The binder covers a helical surface on a CopG family transcriptional regulator from the TACK group of archaea. Leucine, isoleucine, methionine and alanine make the middle of this surface largely nonpolar, while charged side chains lie toward either end.

Target sequence: MASTTVSVKVPKELKEELERYGVDINEVIRRALEEELKRMKLQEAAKMIDEASKILLQIPEEEIIRSIREDRSAR

Starting design, an 85-residue minibinder: MTIASKVLTLVNLVLEAGDAGITESLVESVMELVDDPKEGRIIKKTLKKMKKGLIKMNPGNKDIFNEIFDKADDAVDVAMAKKSQ

Folding the sequences together gives this model.
């Protein structure tokens, strides 16, 4: 997988103060982007799971159990 | 509680745990949720069917579905093993 560069302008004072406290700004940004992506993917998955739950909750329990116990060839 | 309700509760517990592994708190919650190993096996098979369906409908999210559902499946195994001690 190739890498790329992301750039953002920030107030000079913000950058200087973070560096004064010894903060690795590149690492903070990398972590924030990774966390945001993970959060978006989890939100998307949760929506899909919620939609699927409507179908699952409508199926009579006996059908769920029978479907699992039987051979799975036909569904 | 029905099997469907327990499966959804389990998945929500895993979602709430986020990036944490299979913690003691999660295991204890699953022990309370799943009555016995026989029910655990039914829940695991239901999880697998639900995961397959979700991946089939949304192949681009395969990795996140695998992560969520595989963790749920493993949590049942850990919880049922602990119940038999």
């Amino acid at each position: 997988m190739a890498s790329t560069t992301v750039s953002v302008k920030v107030p000079k004072e913000l950058k200087e103060e973070l560096e004064r406290y010894g903060v690795d700004i590149n690492e903070v940004i990398r972590r924030a982007l990774e966390e945001e992506l993970k959060r978006m993917k989890l939100q998307e998955a949760a929506k899909m799971i919620d939609e699927a739950s409507k179908i699952l909750l409508q199926i009579p329990e006996e059908e769920i159990i029978r479907s699992i116990r039987e051979d799975r060839s036909a569904r | 509680m029905t099997i469907a309700s327990k499966v959804l509760t389990l998945v929500n517990l895993v979602l709430e745990a986020g990036d944490a592994g299979i913690t003691e708190s999660l295991v204890e919650s699953v022990m309370e949720l799943v009555d016995d190993p026989k029910e655990g096996r039914i829940i695991k098979k239901t999880l697998k069917k639900m995961k397959k369906g979700l991946i089939k409908m949304n192949p681009g999210n395969k990795d996140i579905f695998n992560e969520i559902f595989d963790k749920a499946d493993d949590a049942v195994d850990v919880a049922m093993a602990k119940k038999s001690q």

Nothing here is measured in a lab: the structures and the effect of every substitution are computed predictions. Each variant is built from, and compared with, the best design so far, called the reference.

## Variant 1: K38E and K45R

Together, K38E and K45R in binder helix 3 are predicted to leave binding about the same. Binder K38 lies near the like charge of target R69, whereas E38 has no lasting contact with the target. R45 keeps the lysine's contact with target I68 and also reaches R72, while binder K49 loses its hydrogen bond to target S67. These changes may be minor or may cancel out, and the starting design remains the reference.

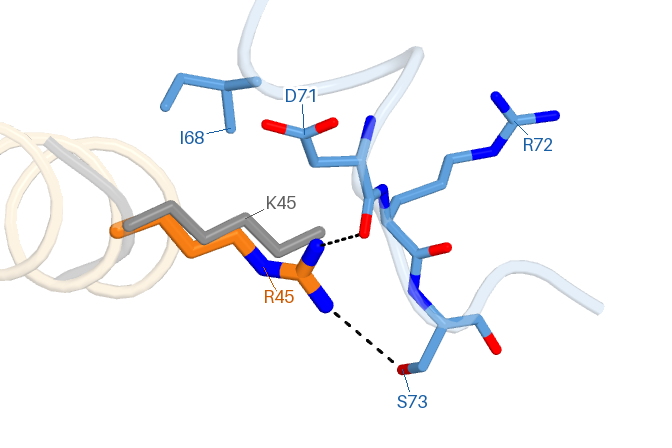
K45R, with the old side chain in gray, the new one in orange, and target I68, D71, R72 and S73 in blue. Only one of the repeated predictions is pictured each time, with dashes for its possible hydrogen bonds; the discussion ignores those that don't recur across predictions.

## Variant 2: A4F and F65W

The pair A4F in helix 1 and F65W in helix 4 is predicted to impair binding severely. In the reference, binder A4 rests against target L56 and L57, and binder F65 against target A45 and M48. The variant cannot be placed reliably on the target, so its contacts are unknown. Crowding is plausible because both side chains grow, but neither can be blamed alone. Both substitutions are dropped.

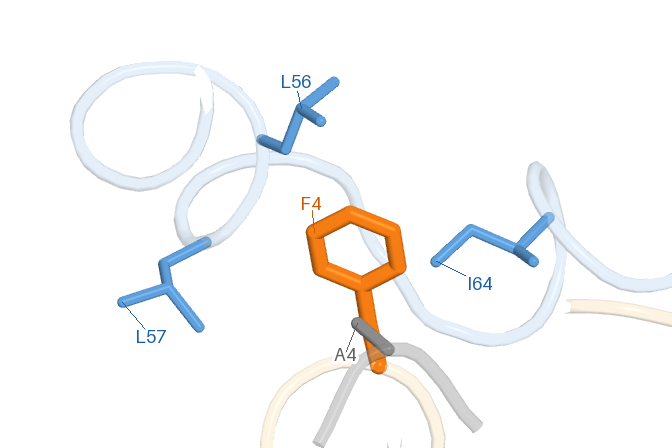
A4F beside target L56, L57 and I64.

## Variant 3: A81E

A81E in helix 4 makes essentially no difference to predicted binding. Neither alanine nor glutamate holds a contact with the target here, which probably explains the tolerance. The hydrogen bond from binder K49 to target S67 again disappears without evident cost. The substitution is not kept.

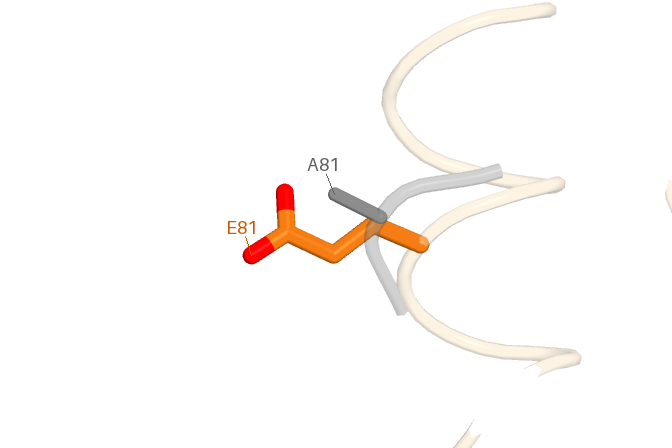
A81E, with no target residue near enough to be drawn.

## Variant 4: S5E and L8Y

S5E and L8Y, both in helix 1, are predicted to improve binding. Binder S5 only grazes target L57, whereas the longer E5 lies against it. Y8 retains the leucine's contacts with target S53 and L57 but gives up L56.

Elsewhere, binder V7 and T46 now meet target L56, and binder M50 meets target A52, while the salt bridges from binder D19 and E67 to target K38 are lost. Broader nonpolar packing may outweigh those charge pairs, although the share of each substitution is unknown. This variant becomes the reference.

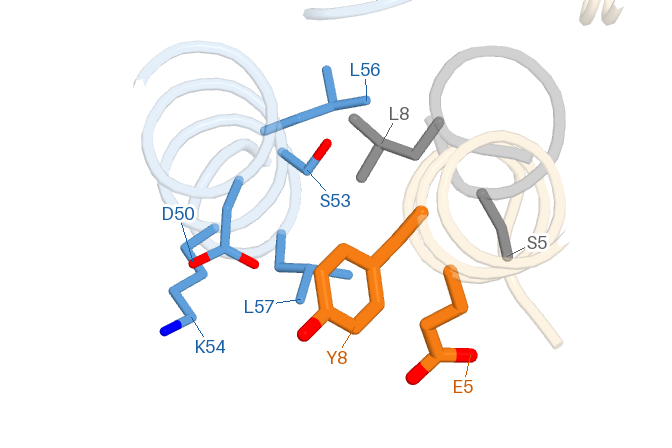
S5E and L8Y with target D50, S53, K54, L56 and L57.

## Variant 5: I3K

I3K, at the start of helix 1, is predicted to impair binding. Binder I3 lies against target E61 and forms a backbone hydrogen bond to it. Lysine preserves both interactions and adds a salt bridge to E61, and binder D19 regains its bridge to target K38. The contacts do not explain the loss, though exposed salt bridges often contribute little because water competes for both charges. I3 stays.

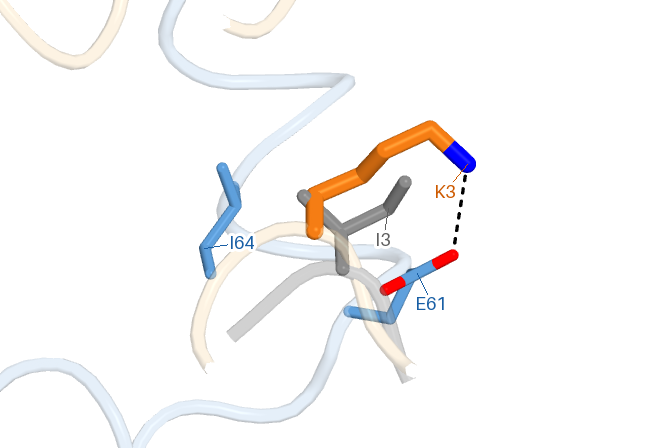
I3K next to target E61 and I64.

## Variant 6: I3P and L15M

Combining I3P and L15M in helix 1 is predicted to impair binding greatly. In the reference, I3 has its backbone hydrogen bond to target E61, and L15 lightly brushes target A46 and I49. No dependable arrangement of the complex emerges for the variant. Proline has no backbone amide hydrogen to donate and could break the bond to E61, but an effect of the methionine cannot be excluded. Neither is carried forward.

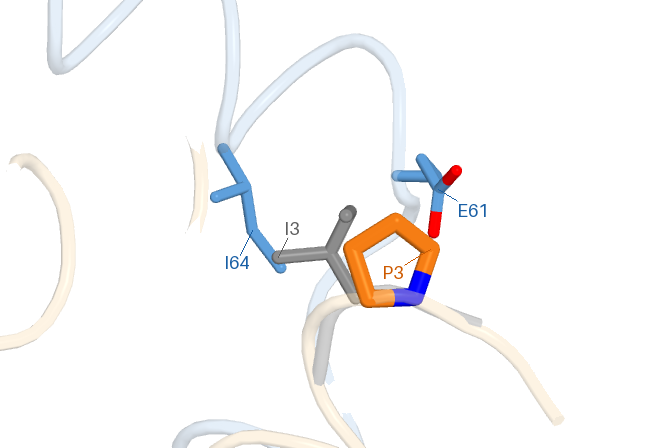
I3P near target E61 and I64, with the variant laid onto the reference's pose.

## Variant 7: I3H

With I3H, the prediction is that binding is impaired. Histidine keeps the backbone hydrogen bond and the packing with target E61, and extends to target I64 and I65, so lost contacts do not account for the result. Taken with I3K, it suggests that this position suits a branched, nonpolar side chain better than a polar one. The reference is unchanged.

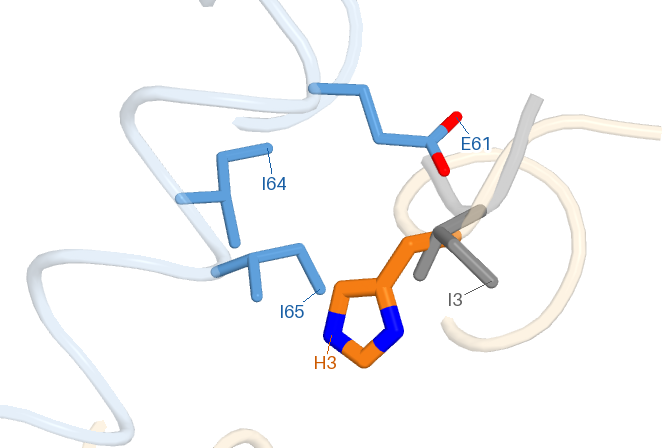
I3H with target E61, I64 and I65.

## Variant 8: I42W and I64W

I42W in helix 3 and I64W in helix 4 are predicted to impair binding sharply. Binder I42 makes only glancing contact with target I68, whereas W42 spreads over target I65, I68 and R69. Binder W64 adds target K38 to the isoleucine's contacts with K41, L42 and A45. Binder L15 also gains contact with target A46, and binder K45 comes near the like charge of target R72.

That repulsion, or strain from fitting two large rings, may contribute, but the added contacts give no clear reason for so large a loss. Both isoleucines are retained.

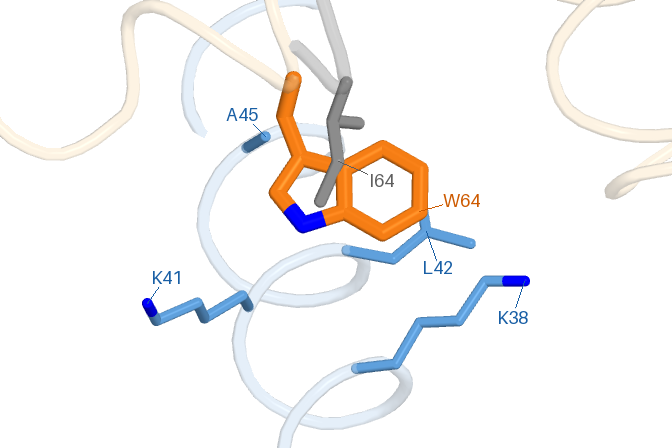
Binder I64W against target K38, K41, L42 and A45.

## Variant 9: T2S and M50L

T2S in the N-terminal loop, paired with M50L in helix 3, is predicted to impair binding. Threonine and serine alike only skim target E61. Binder M50 reaches target A52 and S53, while L50 reaches only A52. The shorter, branched leucine may fit less well than flexible methionine, although its effect is not separated from that of T2S. The pair is set aside.

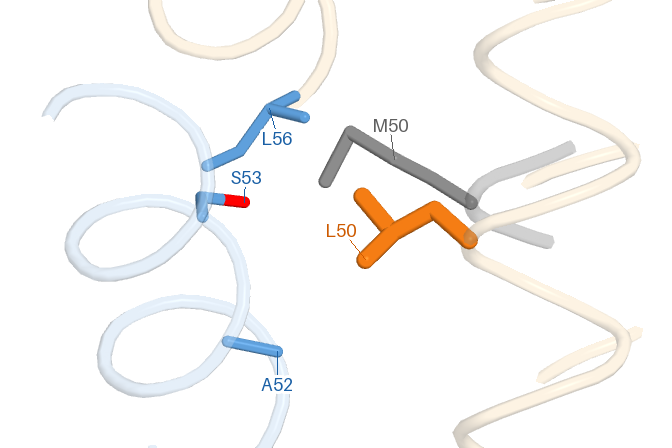
M50L facing target A52, S53 and L56.

## Variant 10: M50R and F65V

M50R in helix 3 and F65V in helix 4 are predicted to impair binding by a wide margin. In the reference, M50 covers target A52 and S53, and F65 covers target A45, M48 and I49. The variant's placement is too uncertain to assign contacts. Arginine would bring a charge into a mostly nonpolar area and valine would fill less space than the ring, so either could be responsible. M50 and F65 remain.

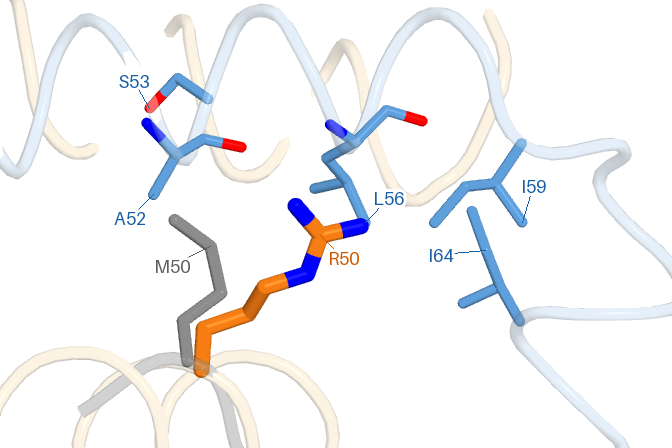
M50R, with the variant overlaid on the reference's pose, among target A52, S53, L56, I59 and I64.

## Variant 11: Y8T and V11L

Y8T and V11L, about a turn apart on helix 1, are predicted to improve binding. T8 keeps the tyrosine's contact with target S53 but not with L57. Where V11 only brushes target I49 and S53, L11 sits against I49. Binder L15 gains contact with target A46, and target K38 gains packing from binder I64 and a salt bridge from binder E67. Binder N61 loses contact with target A45.

A smaller side chain at position 8 and a longer one at 11 may together seat the helix better. The variant becomes the reference, carrying E5, T8 and L11.

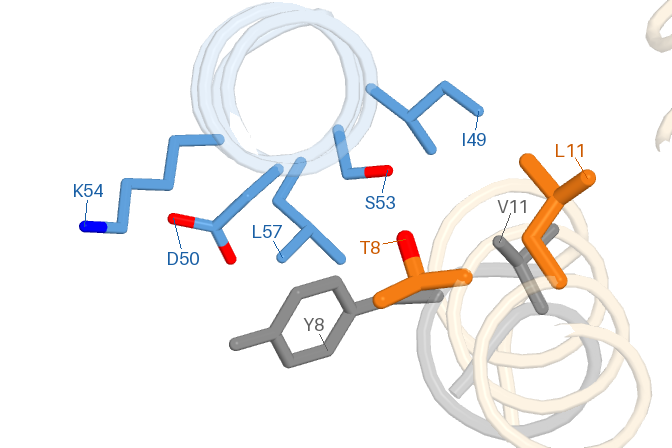
Y8T and V11L alongside target I49, D50, S53, K54 and L57.

## Variant 12: E5Q

Predicted binding holds about level with E5Q in helix 1. Glutamine lies against target L57 just as glutamate does. The two are similar in size and shape, which suggests that the negative charge matters little here. The reference keeps E5.

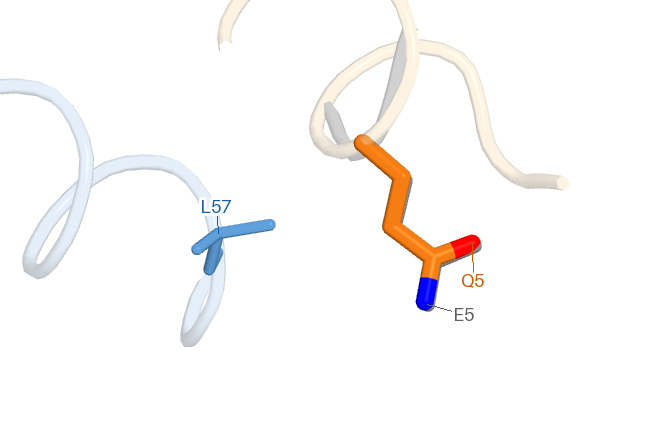
E5Q beside target L57.

## Variant 13: L11Y

L11Y in helix 1 is predicted to impair binding. Tyrosine maintains the contact with target I49, adds one with S53, and forms hydrogen bonds to D50 and S53. However, binder L15, K49 and M57 lose their contacts with target A46, D71 and M48, respectively. The larger ring may shift the binder enough to loosen packing elsewhere, costing more than the hydrogen bonds return. L11 stays.

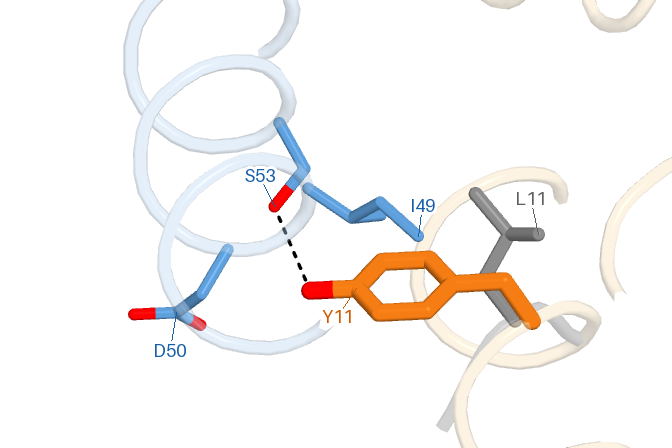
L11Y with target I49, D50 and S53.

## Variant 14: T2K and T8H

T2K in the N-terminal loop and T8H in helix 1 are together predicted to impair binding. K2 lies against target E61, which threonine hardly reaches, and H8 adds target L57 to the contact with S53. Binder K49 loses its contact with target D71. As in variant 11, the design with threonine at position 8 fares better than the one with a ring, but each comparison includes a second substitution, so the cause is unresolved. Neither substitution is kept.

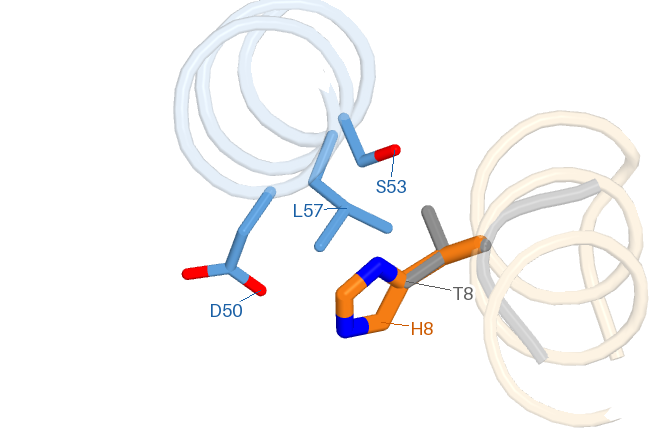
T8H near target D50, S53 and L57.

## Variant 15: N61L

N61L, in the loop between helices 3 and 4, is predicted to improve binding. Binder N61 forms a hydrogen bond to target E44. Leucine exchanges that bond for packing against target K41, E44 and A45, and binder I64 also gains contact with K41. Lysine and glutamate have nonpolar stems beneath their charged tips, and with A45 these probably form a patch that suits leucine. This variant becomes the reference.

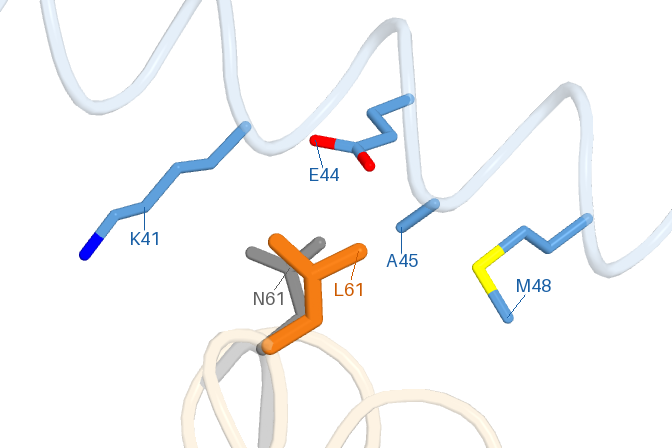
N61L among target K41, E44, A45 and M48.

## Variant 16: L61K

L61K, at the same loop position, is predicted to impair binding. Lysine forms a salt bridge with target E44 and touches M48, but gives up the leucine's contacts with target K41 and A45. Binder N58 loses its hydrogen bond to target E44, and binder M57 and I64 lose contact with target M48 and K38, respectively. Nonpolar coverage appears to serve this site better than either polar interaction with E44, and L61 is retained.

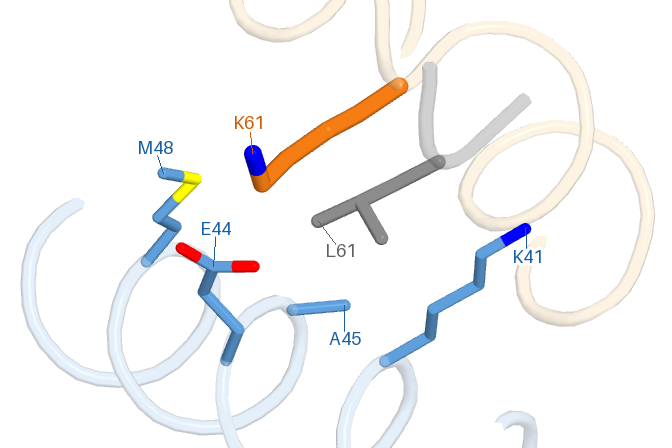
L61K among target K41, E44, A45 and M48.

## What the target wants from a binder

The best design overall is variant 15, which differs from the start by S5E, L8T, V11L and N61L. It is predicted to bind far better than the starting design, and its interface is modelled with confidence.

Final sequence: MTIAEKVTTLLNLVLEAGDAGITESLVESVMELVDDPKEGRIIKKTLKKMKKGLIKMNPGLKDIFNEIFDKADDAVDVAMAKKSQ

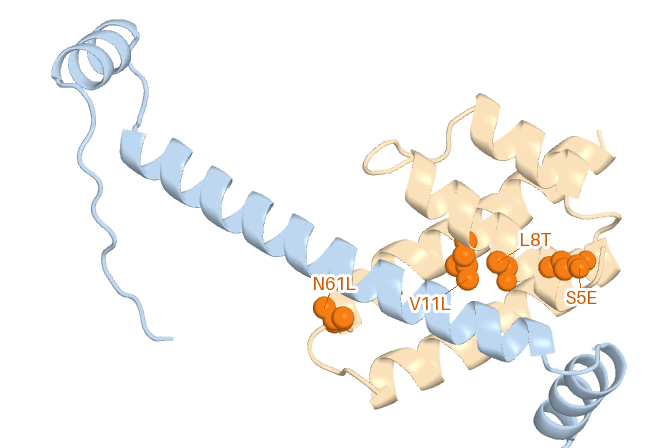
The final complex, with the target in pale blue, the binder in pale orange, and side chains that differ from the start as orange spheres.

The predictions favor closely fitted nonpolar packing along the target from L42 to L57. Binder L11, L54, F65, I68 and F69 gather around target I49, M50 covers target A52 and S53, and A4, V7 and T46 meet target L56. Single substitutions give the clearest preferences: isoleucine over lysine or histidine at binder position 3, leucine over tyrosine at 11, and leucine over asparagine or lysine at 61. Position 5 accepts glutamate or glutamine against target L57. Support for a small T8, and for keeping A4, M50 and F65, is less direct because it comes from paired substitutions.

Polar contacts border this core, linking binder I3 to target E61 through a backbone hydrogen bond, K49 to target S67 and D71, N58 to target E44, and E67 to target K38. The predictions do not favor giving up a well-placed aliphatic side chain for another salt bridge or hydrogen bond. The largest predicted losses come from pairs that introduce bulky rings at binder positions 4 and 65 or 42 and 64, proline at 3 with methionine at 15, or arginine at 50 with valine at 65.